Scientist: The starting design is an antibody Fv against a carrier domain-containing protein from Hyphomicrobiales.

The target sequence is MPEVLPGDELVAFLVRRIAALTKQDEASIGLETSLVDAGLQSIDAVLLCGEVEDAFQVELDPALIFDHETLGSFAAAVKGLMAA

The starting heavy chain (HC) and light chain (LC) are VH: DVQLQESGPSLVKPSQTLSLTCSVTGDSITSGAWSWIRKFPGNRLEYMGFVYHRGKAYYNPSLKSRISITRDTSKNQYYLDLNSVTTEDTATYYCANFNLTYWGQGTLVTVSA VL: DIVLTQSPATLSVTPGNSVSLSCRASQSIGDMLHWYQQKSHESPRLLIKYASTLESGIPSRFSGSGSGTDFTLSINSVETEDFGMYFCQQSRHFPLTFGGGTKLEIK

How does it sit?

Colleague: Numbering runs sequentially along each chain, and residues without HC or LC belong to the target. HC Phe50, Tyr52 and Phe98 surround Val46, with the first two also touching Pro62. HC Arg54 and Lys56 pair with an acidic patch of Glu53, Asp54 and Glu59. LC Ser91 hydrogen-bonds to Ser42, and LC Phe94 rests against Ala63 and Phe66. All structures and binding changes here come from computed predictions, not measurements.

Scientist: What happens with HC Phe50 to Trp plus LC Tyr50 to Arg?

Colleague: The pair is predicted to weaken binding sharply. HC Phe50 lies against Val46 and Pro62, and LC Tyr50 against Gln41, but the variant has no reliable placement on the target. Either swap could be responsible.

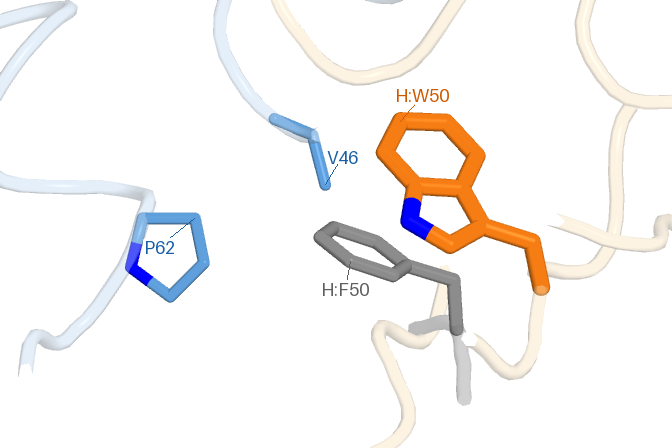
HC Phe50 to Trp, with the old side chain gray, the new one orange, and target Val46 and Pro62 blue. Here and below, any dashes link polar atoms that lie close in one sampled model; the discussion ignores those that don't recur across predictions.

Scientist: And HC Tyr58 to Trp?

Colleague: It scores above the start and becomes the working design. In CDR-H2, tyrosine touches Asp61, Pro62 and Ala63, while tryptophan touches the last two. The broader ring may cover the proline better, though the contacts alone don't explain the gain.

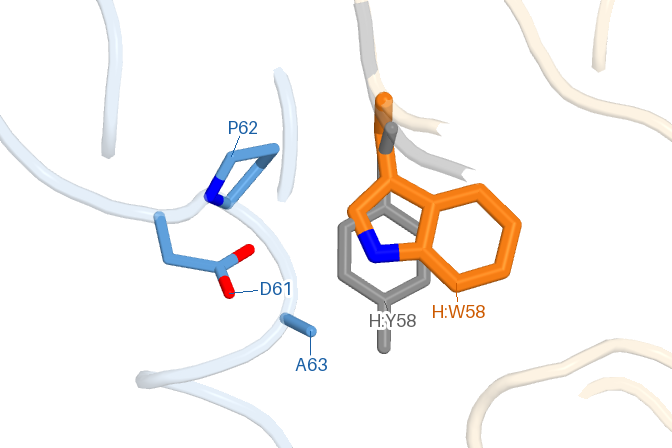
HC Tyr58 to Trp beside target Asp61, Pro62 and Ala63.

Scientist: How about HC Arg54 to Lys with LC Ser91 to Asp?

Colleague: Predicted binding is stronger, and both join the working design. HC Lys54 keeps arginine's salt bridge to Asp54. LC Asp91, in CDR-L3, hydrogen-bonds to Ser42 as serine does and also nestles against it. A carboxylate is a good hydrogen-bond acceptor, but the credit can't be divided between the swaps.

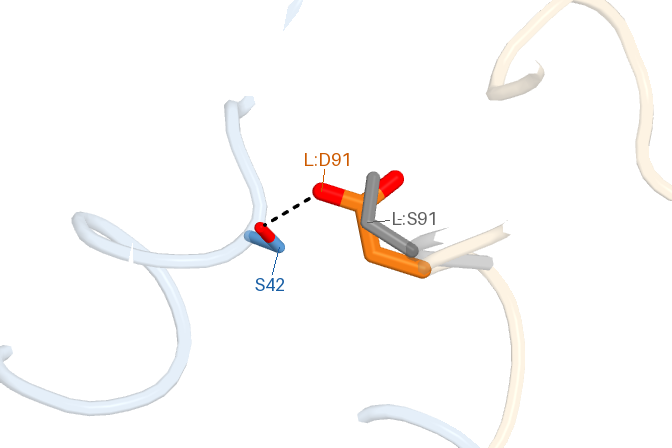
LC Ser91 to Asp beside target Ser42.

Scientist: What does HC Asn99 to Ser do?

Colleague: Predicted binding is about the same, so asparagine stays. It leans on Ile43 from CDR-H3, whereas the shorter serine only grazes it, suggesting that this contact contributes little.

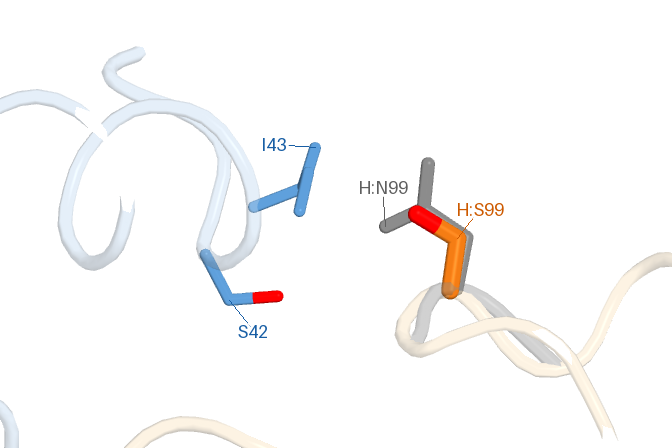
HC Asn99 to Ser near target Ser42 and Ile43.

Scientist: And HC Tyr52 to Phe?

Colleague: It scores level with the working design, which keeps tyrosine. Both rings meet Val46 and Pro62, and the variant adds a contact between HC Trp58 and Ala63. The hydroxyl appears dispensable.

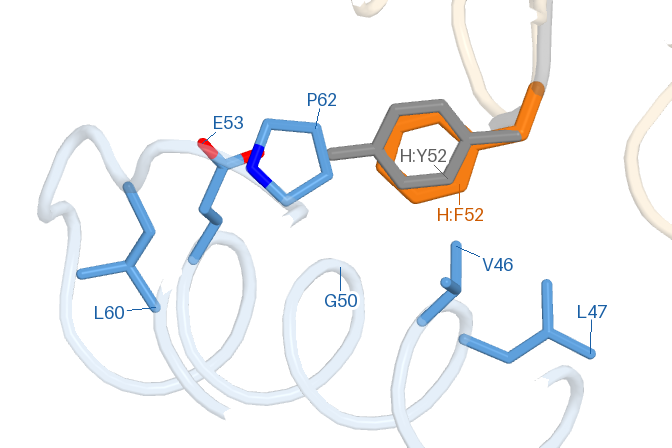
HC Tyr52 to Phe among target Val46, Leu47, Gly50, Glu53, Leu60 and Pro62.

Scientist: Take HC Phe50 to His together with LC Tyr50 to Trp.

Colleague: That design is a far poorer predicted binder and is set aside. No dependable pose emerges, so there are no new contacts to compare. Polar histidine may suit Val46 and Pro62 badly, or tryptophan may crowd Gln41.

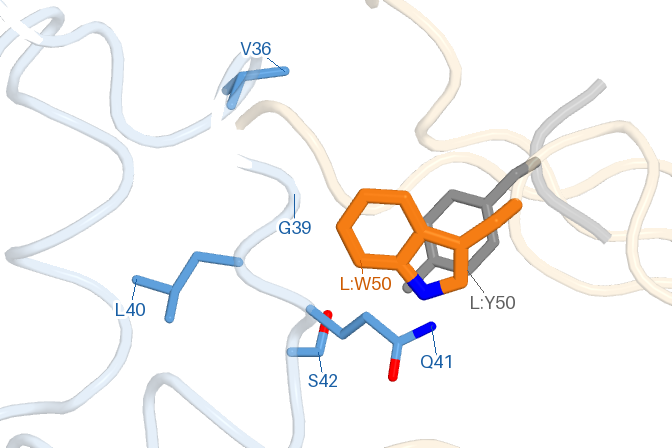
LC Tyr50 to Trp near target Val36, Gly39, Leu40, Gln41 and Ser42.

Scientist: What about HC Phe50 to Leu, with LC Asp91 back to Ser?

Colleague: Together they are predicted to diminish binding greatly, and neither is kept. The antibody shifts, with HC Leu50 touching Ile43 and Val46 but missing Pro62. HC Tyr52 slides off Val46 and Pro62 toward Leu47, Gly50 and Glu51, and HC His53 loses its hydrogen bond to the Gly50 backbone. LC Ser91 bonds to Gln41 and Ser42. Since that serine is compatible with the starting pose, leucine is the likelier cause of the shift, though it isn't tested alone.

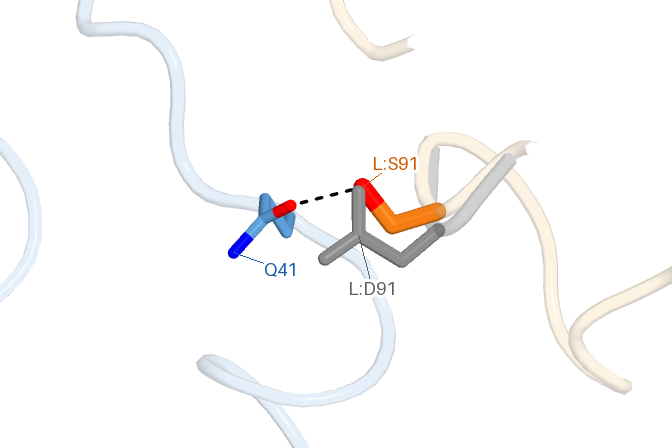
LC Asp91 to Ser near target Gln41, with the old binder laid onto the new pose.

Scientist: Does HC Lys56 to Arg change anything?

Colleague: It is predicted to weaken binding, so lysine remains. Both form a salt bridge with Glu53 and a hydrogen bond to the Leu60 backbone. Arginine also pairs with Glu59, and HC Trp58 gains Ala63, so the contacts don't account for the drop. An extra salt bridge is no guarantee of improvement.

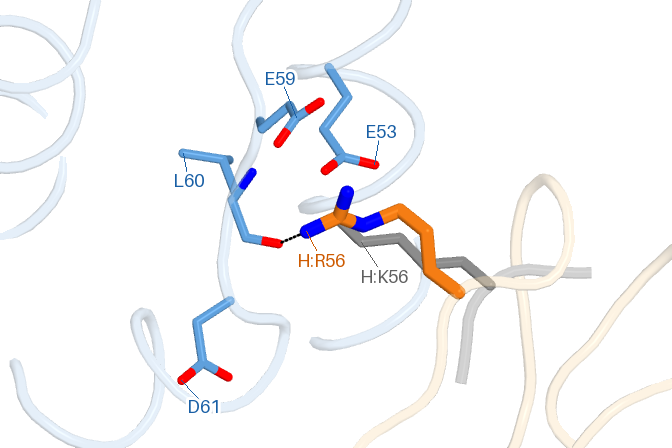
HC Lys56 to Arg beside target Glu53, Glu59, Leu60 and Asp61.

Scientist: How do HC Gly32 to Tyr and LC Asp91 to Phe fare together?

Colleague: They score far below the working design and are dropped. In CDR-H1, glycine skims Ile43 and Leu47, and tyrosine only brushes Leu47. LC Phe91 touches Ser42 but can't supply aspartate's side-chain hydrogen bond, and LC Met32 loses contact with Ser42. The lost bond or either bulky ring could be the reason.

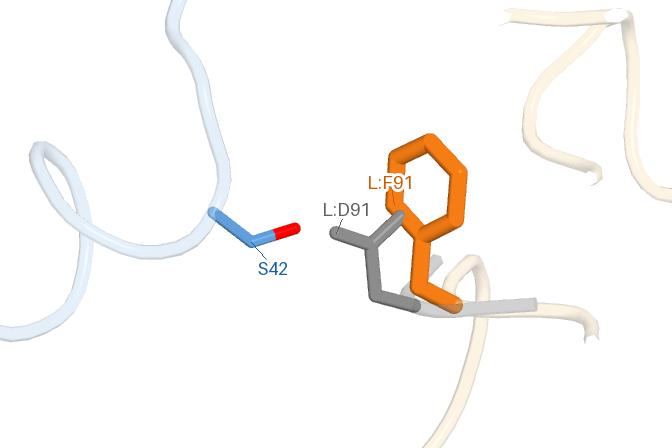
LC Asp91 to Phe beside target Ser42.

Scientist: Suppose HC Trp58 goes back to Tyr.

Colleague: Predicted binding is weaker, so tryptophan stays. Both touch Pro62, but the two comparisons at this position agree in favoring the larger ring, perhaps for its wider nonpolar face.

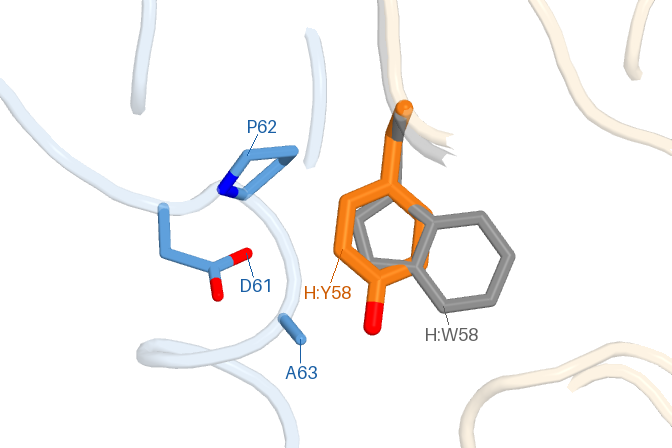
HC Trp58 to Tyr beside target Asp61, Pro62 and Ala63.

Scientist: And HC Tyr52 to Lys?

Colleague: This is a much poorer predicted binder, and tyrosine is retained. Lysine still reaches Val46 and Pro62, and HC Lys56 gains Pro62. However, HC Trp58 leaves that proline, HC His53 loses its Gly50 bond, and LC Met32 parts from Ser42. A flexible, charged chain may not support its neighbors as a ring does.

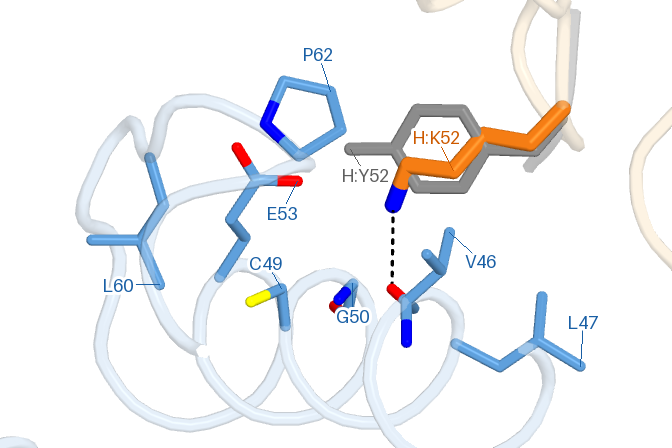
HC Tyr52 to Lys among target Val46, Leu47, Cys49, Gly50, Glu53, Leu60 and Pro62.

Scientist: What about HC Phe50 to Tyr by itself?

Colleague: That one hydroxyl is predicted to weaken binding severely, so phenylalanine stays. The ring still meets Val46 and Pro62, but HC Trp58 loses Pro62, LC Phe94 loses Ala63, and LC Arg92 loses a hydrogen bond to the Phe66 backbone. This nonpolar spot probably has little room for a polar addition.

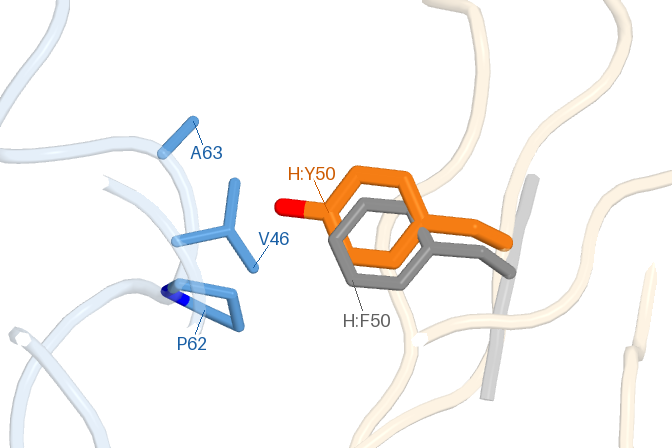
HC Phe50 to Tyr beside target Val46, Pro62 and Ala63.

Scientist: How does HC Phe98 to Ala turn out?

Colleague: Predicted binding is far weaker, and the swap is discarded. Phenylalanine spans Ser42, Ile43 and Val46, while alanine reaches only Ile43. The antibody repositions, gaining contacts with Gly39 and Gln41, but HC Phe50 comes off Pro62 and HC Lys56 loses its Leu60 bond. This CDR-H3 ring seems to anchor the pose.

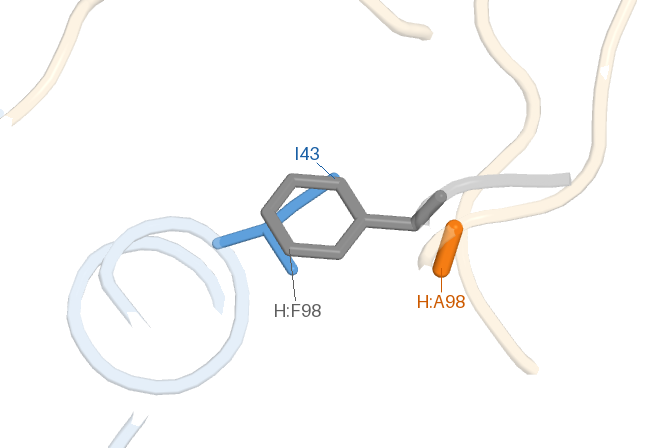
HC Phe98 to Ala near target Ile43, with the old binder laid onto the new pose.

Scientist: And HC Tyr52 to Ser?

Colleague: It scores well below the working design, which is unchanged. Serine hardly reaches Val46 or Pro62, HC His53 trades Gly50 for Leu47, and HC Trp58 loses Pro62. A small side chain presumably leaves the ring's space unfilled.

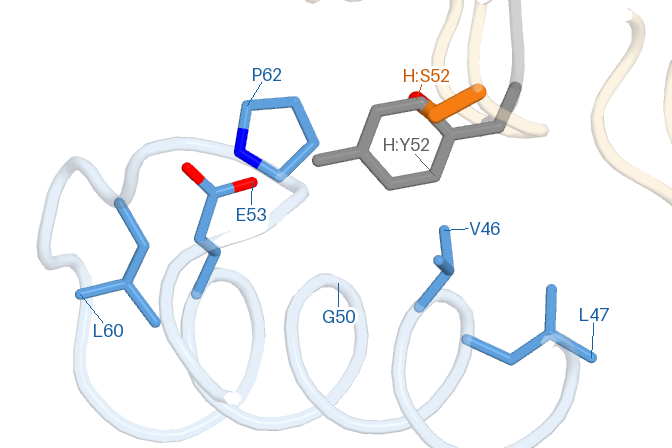
HC Tyr52 to Ser among target Val46, Leu47, Gly50, Glu53, Leu60 and Pro62.

Scientist: What happens with HC His53 to Phe?

Colleague: It is predicted to diminish binding, so histidine is kept. Histidine sits against Gly50 and hydrogen-bonds to its backbone. Phenylalanine touches Gly50, Glu51 and Asp54 but can't make that bond, and a nonpolar ring is probably a poor match for those acidic residues.

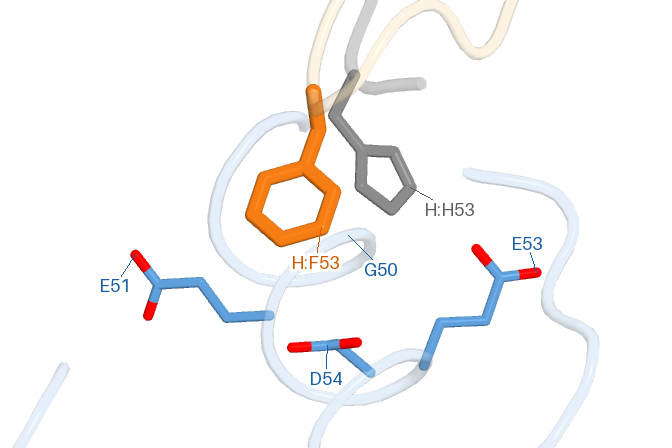
HC His53 to Phe beside target Gly50, Glu51, Glu53 and Asp54.

Scientist: How about LC Asp31 to Glu?

Colleague: Predicted binding is essentially unchanged, and aspartate stays. It only grazes Val36, and glutamate makes no lasting contact, so this CDR-L1 position looks peripheral.

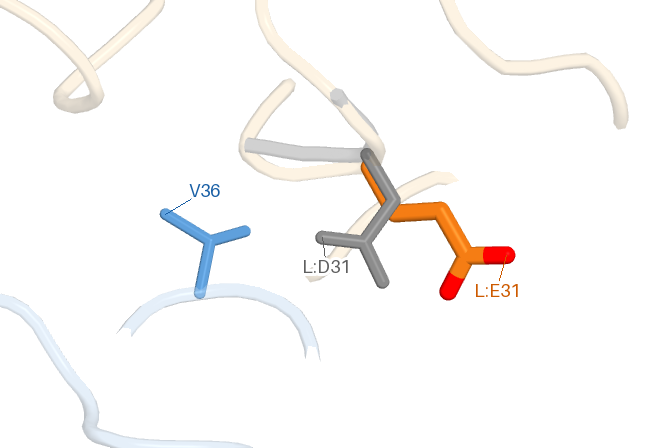
LC Asp31 to Glu near target Val36.

Scientist: And HC Tyr52 to Arg?

Colleague: It scores below the working design and isn't adopted, though the drop is smaller than with lysine or serine. Arginine exchanges Val46 and Pro62 for a salt bridge with Glu53, and HC His53 again loses its Gly50 bond. The charge pair may partly offset the missing ring.

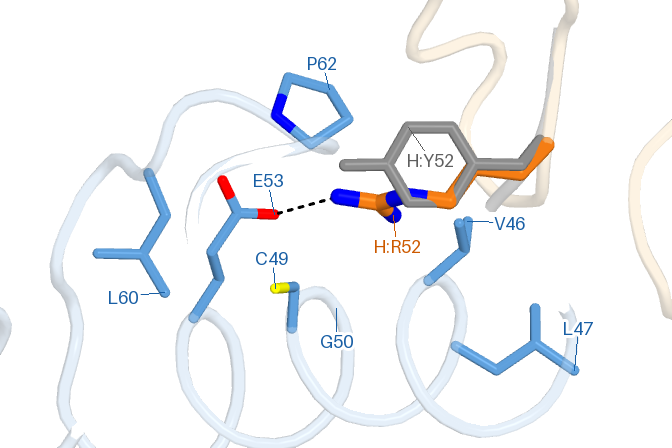
HC Tyr52 to Arg among target Val46, Leu47, Cys49, Gly50, Glu53, Leu60 and Pro62.

Scientist: What does LC Phe94 to Leu do?

Colleague: It is predicted to boost binding and enters the working design. Leucine keeps the contacts with Ala63 and Phe66, while HC Trp58 gains a hydrogen bond to Asp61. The smaller nonpolar side chain may give the tryptophan room to settle.

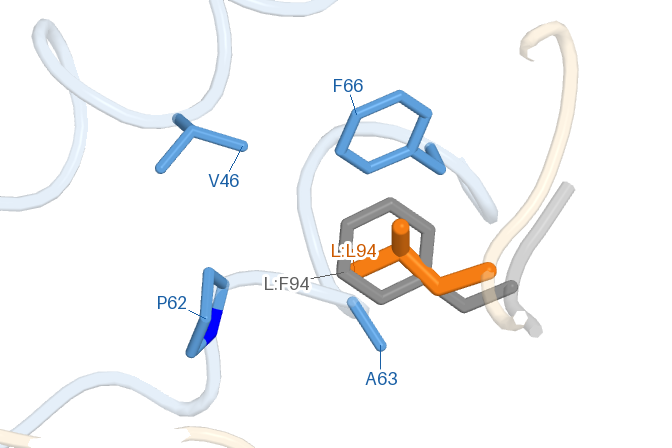
LC Phe94 to Leu near target Val46, Pro62, Ala63 and Phe66.

Scientist: Which design is best overall?

Colleague: That last one, a far better predicted binder than the start, with a confidently modelled interface. It carries HC Arg54 to Lys, HC Tyr58 to Trp, LC Ser91 to Asp and LC Phe94 to Leu.

Its sequences are VH: DVQLQESGPSLVKPSQTLSLTCSVTGDSITSGAWSWIRKFPGNRLEYMGFVYHKGKAWYNPSLKSRISITRDTSKNQYYLDLNSVTTEDTATYYCANFNLTYWGQGTLVTVSA VL: DIVLTQSPATLSVTPGNSVSLSCRASQSIGDMLHWYQQKSHESPRLLIKYASTLESGIPSRFSGSGSGTDFTLSINSVETEDFGMYFCQQDRHLPLTFGGGTKLEIK

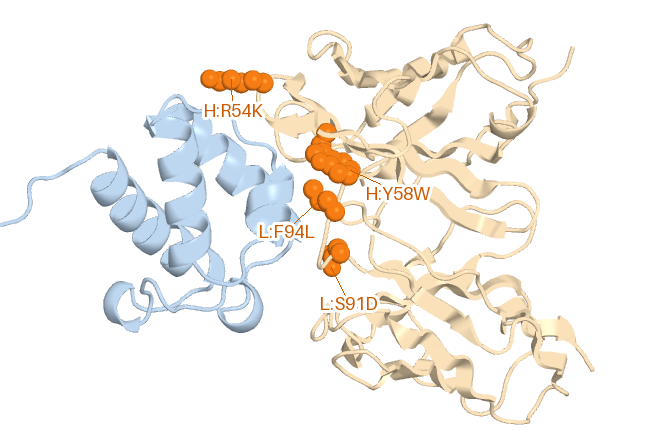
The whole final complex, with the target pale blue, the binder pale orange, and side chains that differ from the start as orange spheres.

Scientist: So what does this target want from a binder?

Colleague: The predictions favor aromatic rings over the target's nonpolar patch of Ile43, Val46 and Pro62: phenylalanine at HC 50 and 98, tyrosine or phenylalanine at HC 52, and tryptophan at HC 58. Leucine at LC 94 suits the neighboring Ala63 and Phe66.

Around that core, they favor HC His53 bonding to the Gly50 backbone and HC Lys56 pairing with Glu53. HC Lys54 against Asp54 and LC Asp91 against Ser42 help as a pair. HC 99 and LC 31 tolerate the conservative swaps tried.

They argue against adding a hydroxyl at HC 50, putting small or charged side chains at HC 52, cutting HC 98 down to alanine, or giving up the hydrogen bond at HC 53. Extra salt bridges to the acidic patch are not predicted to make up for a disturbed aromatic core.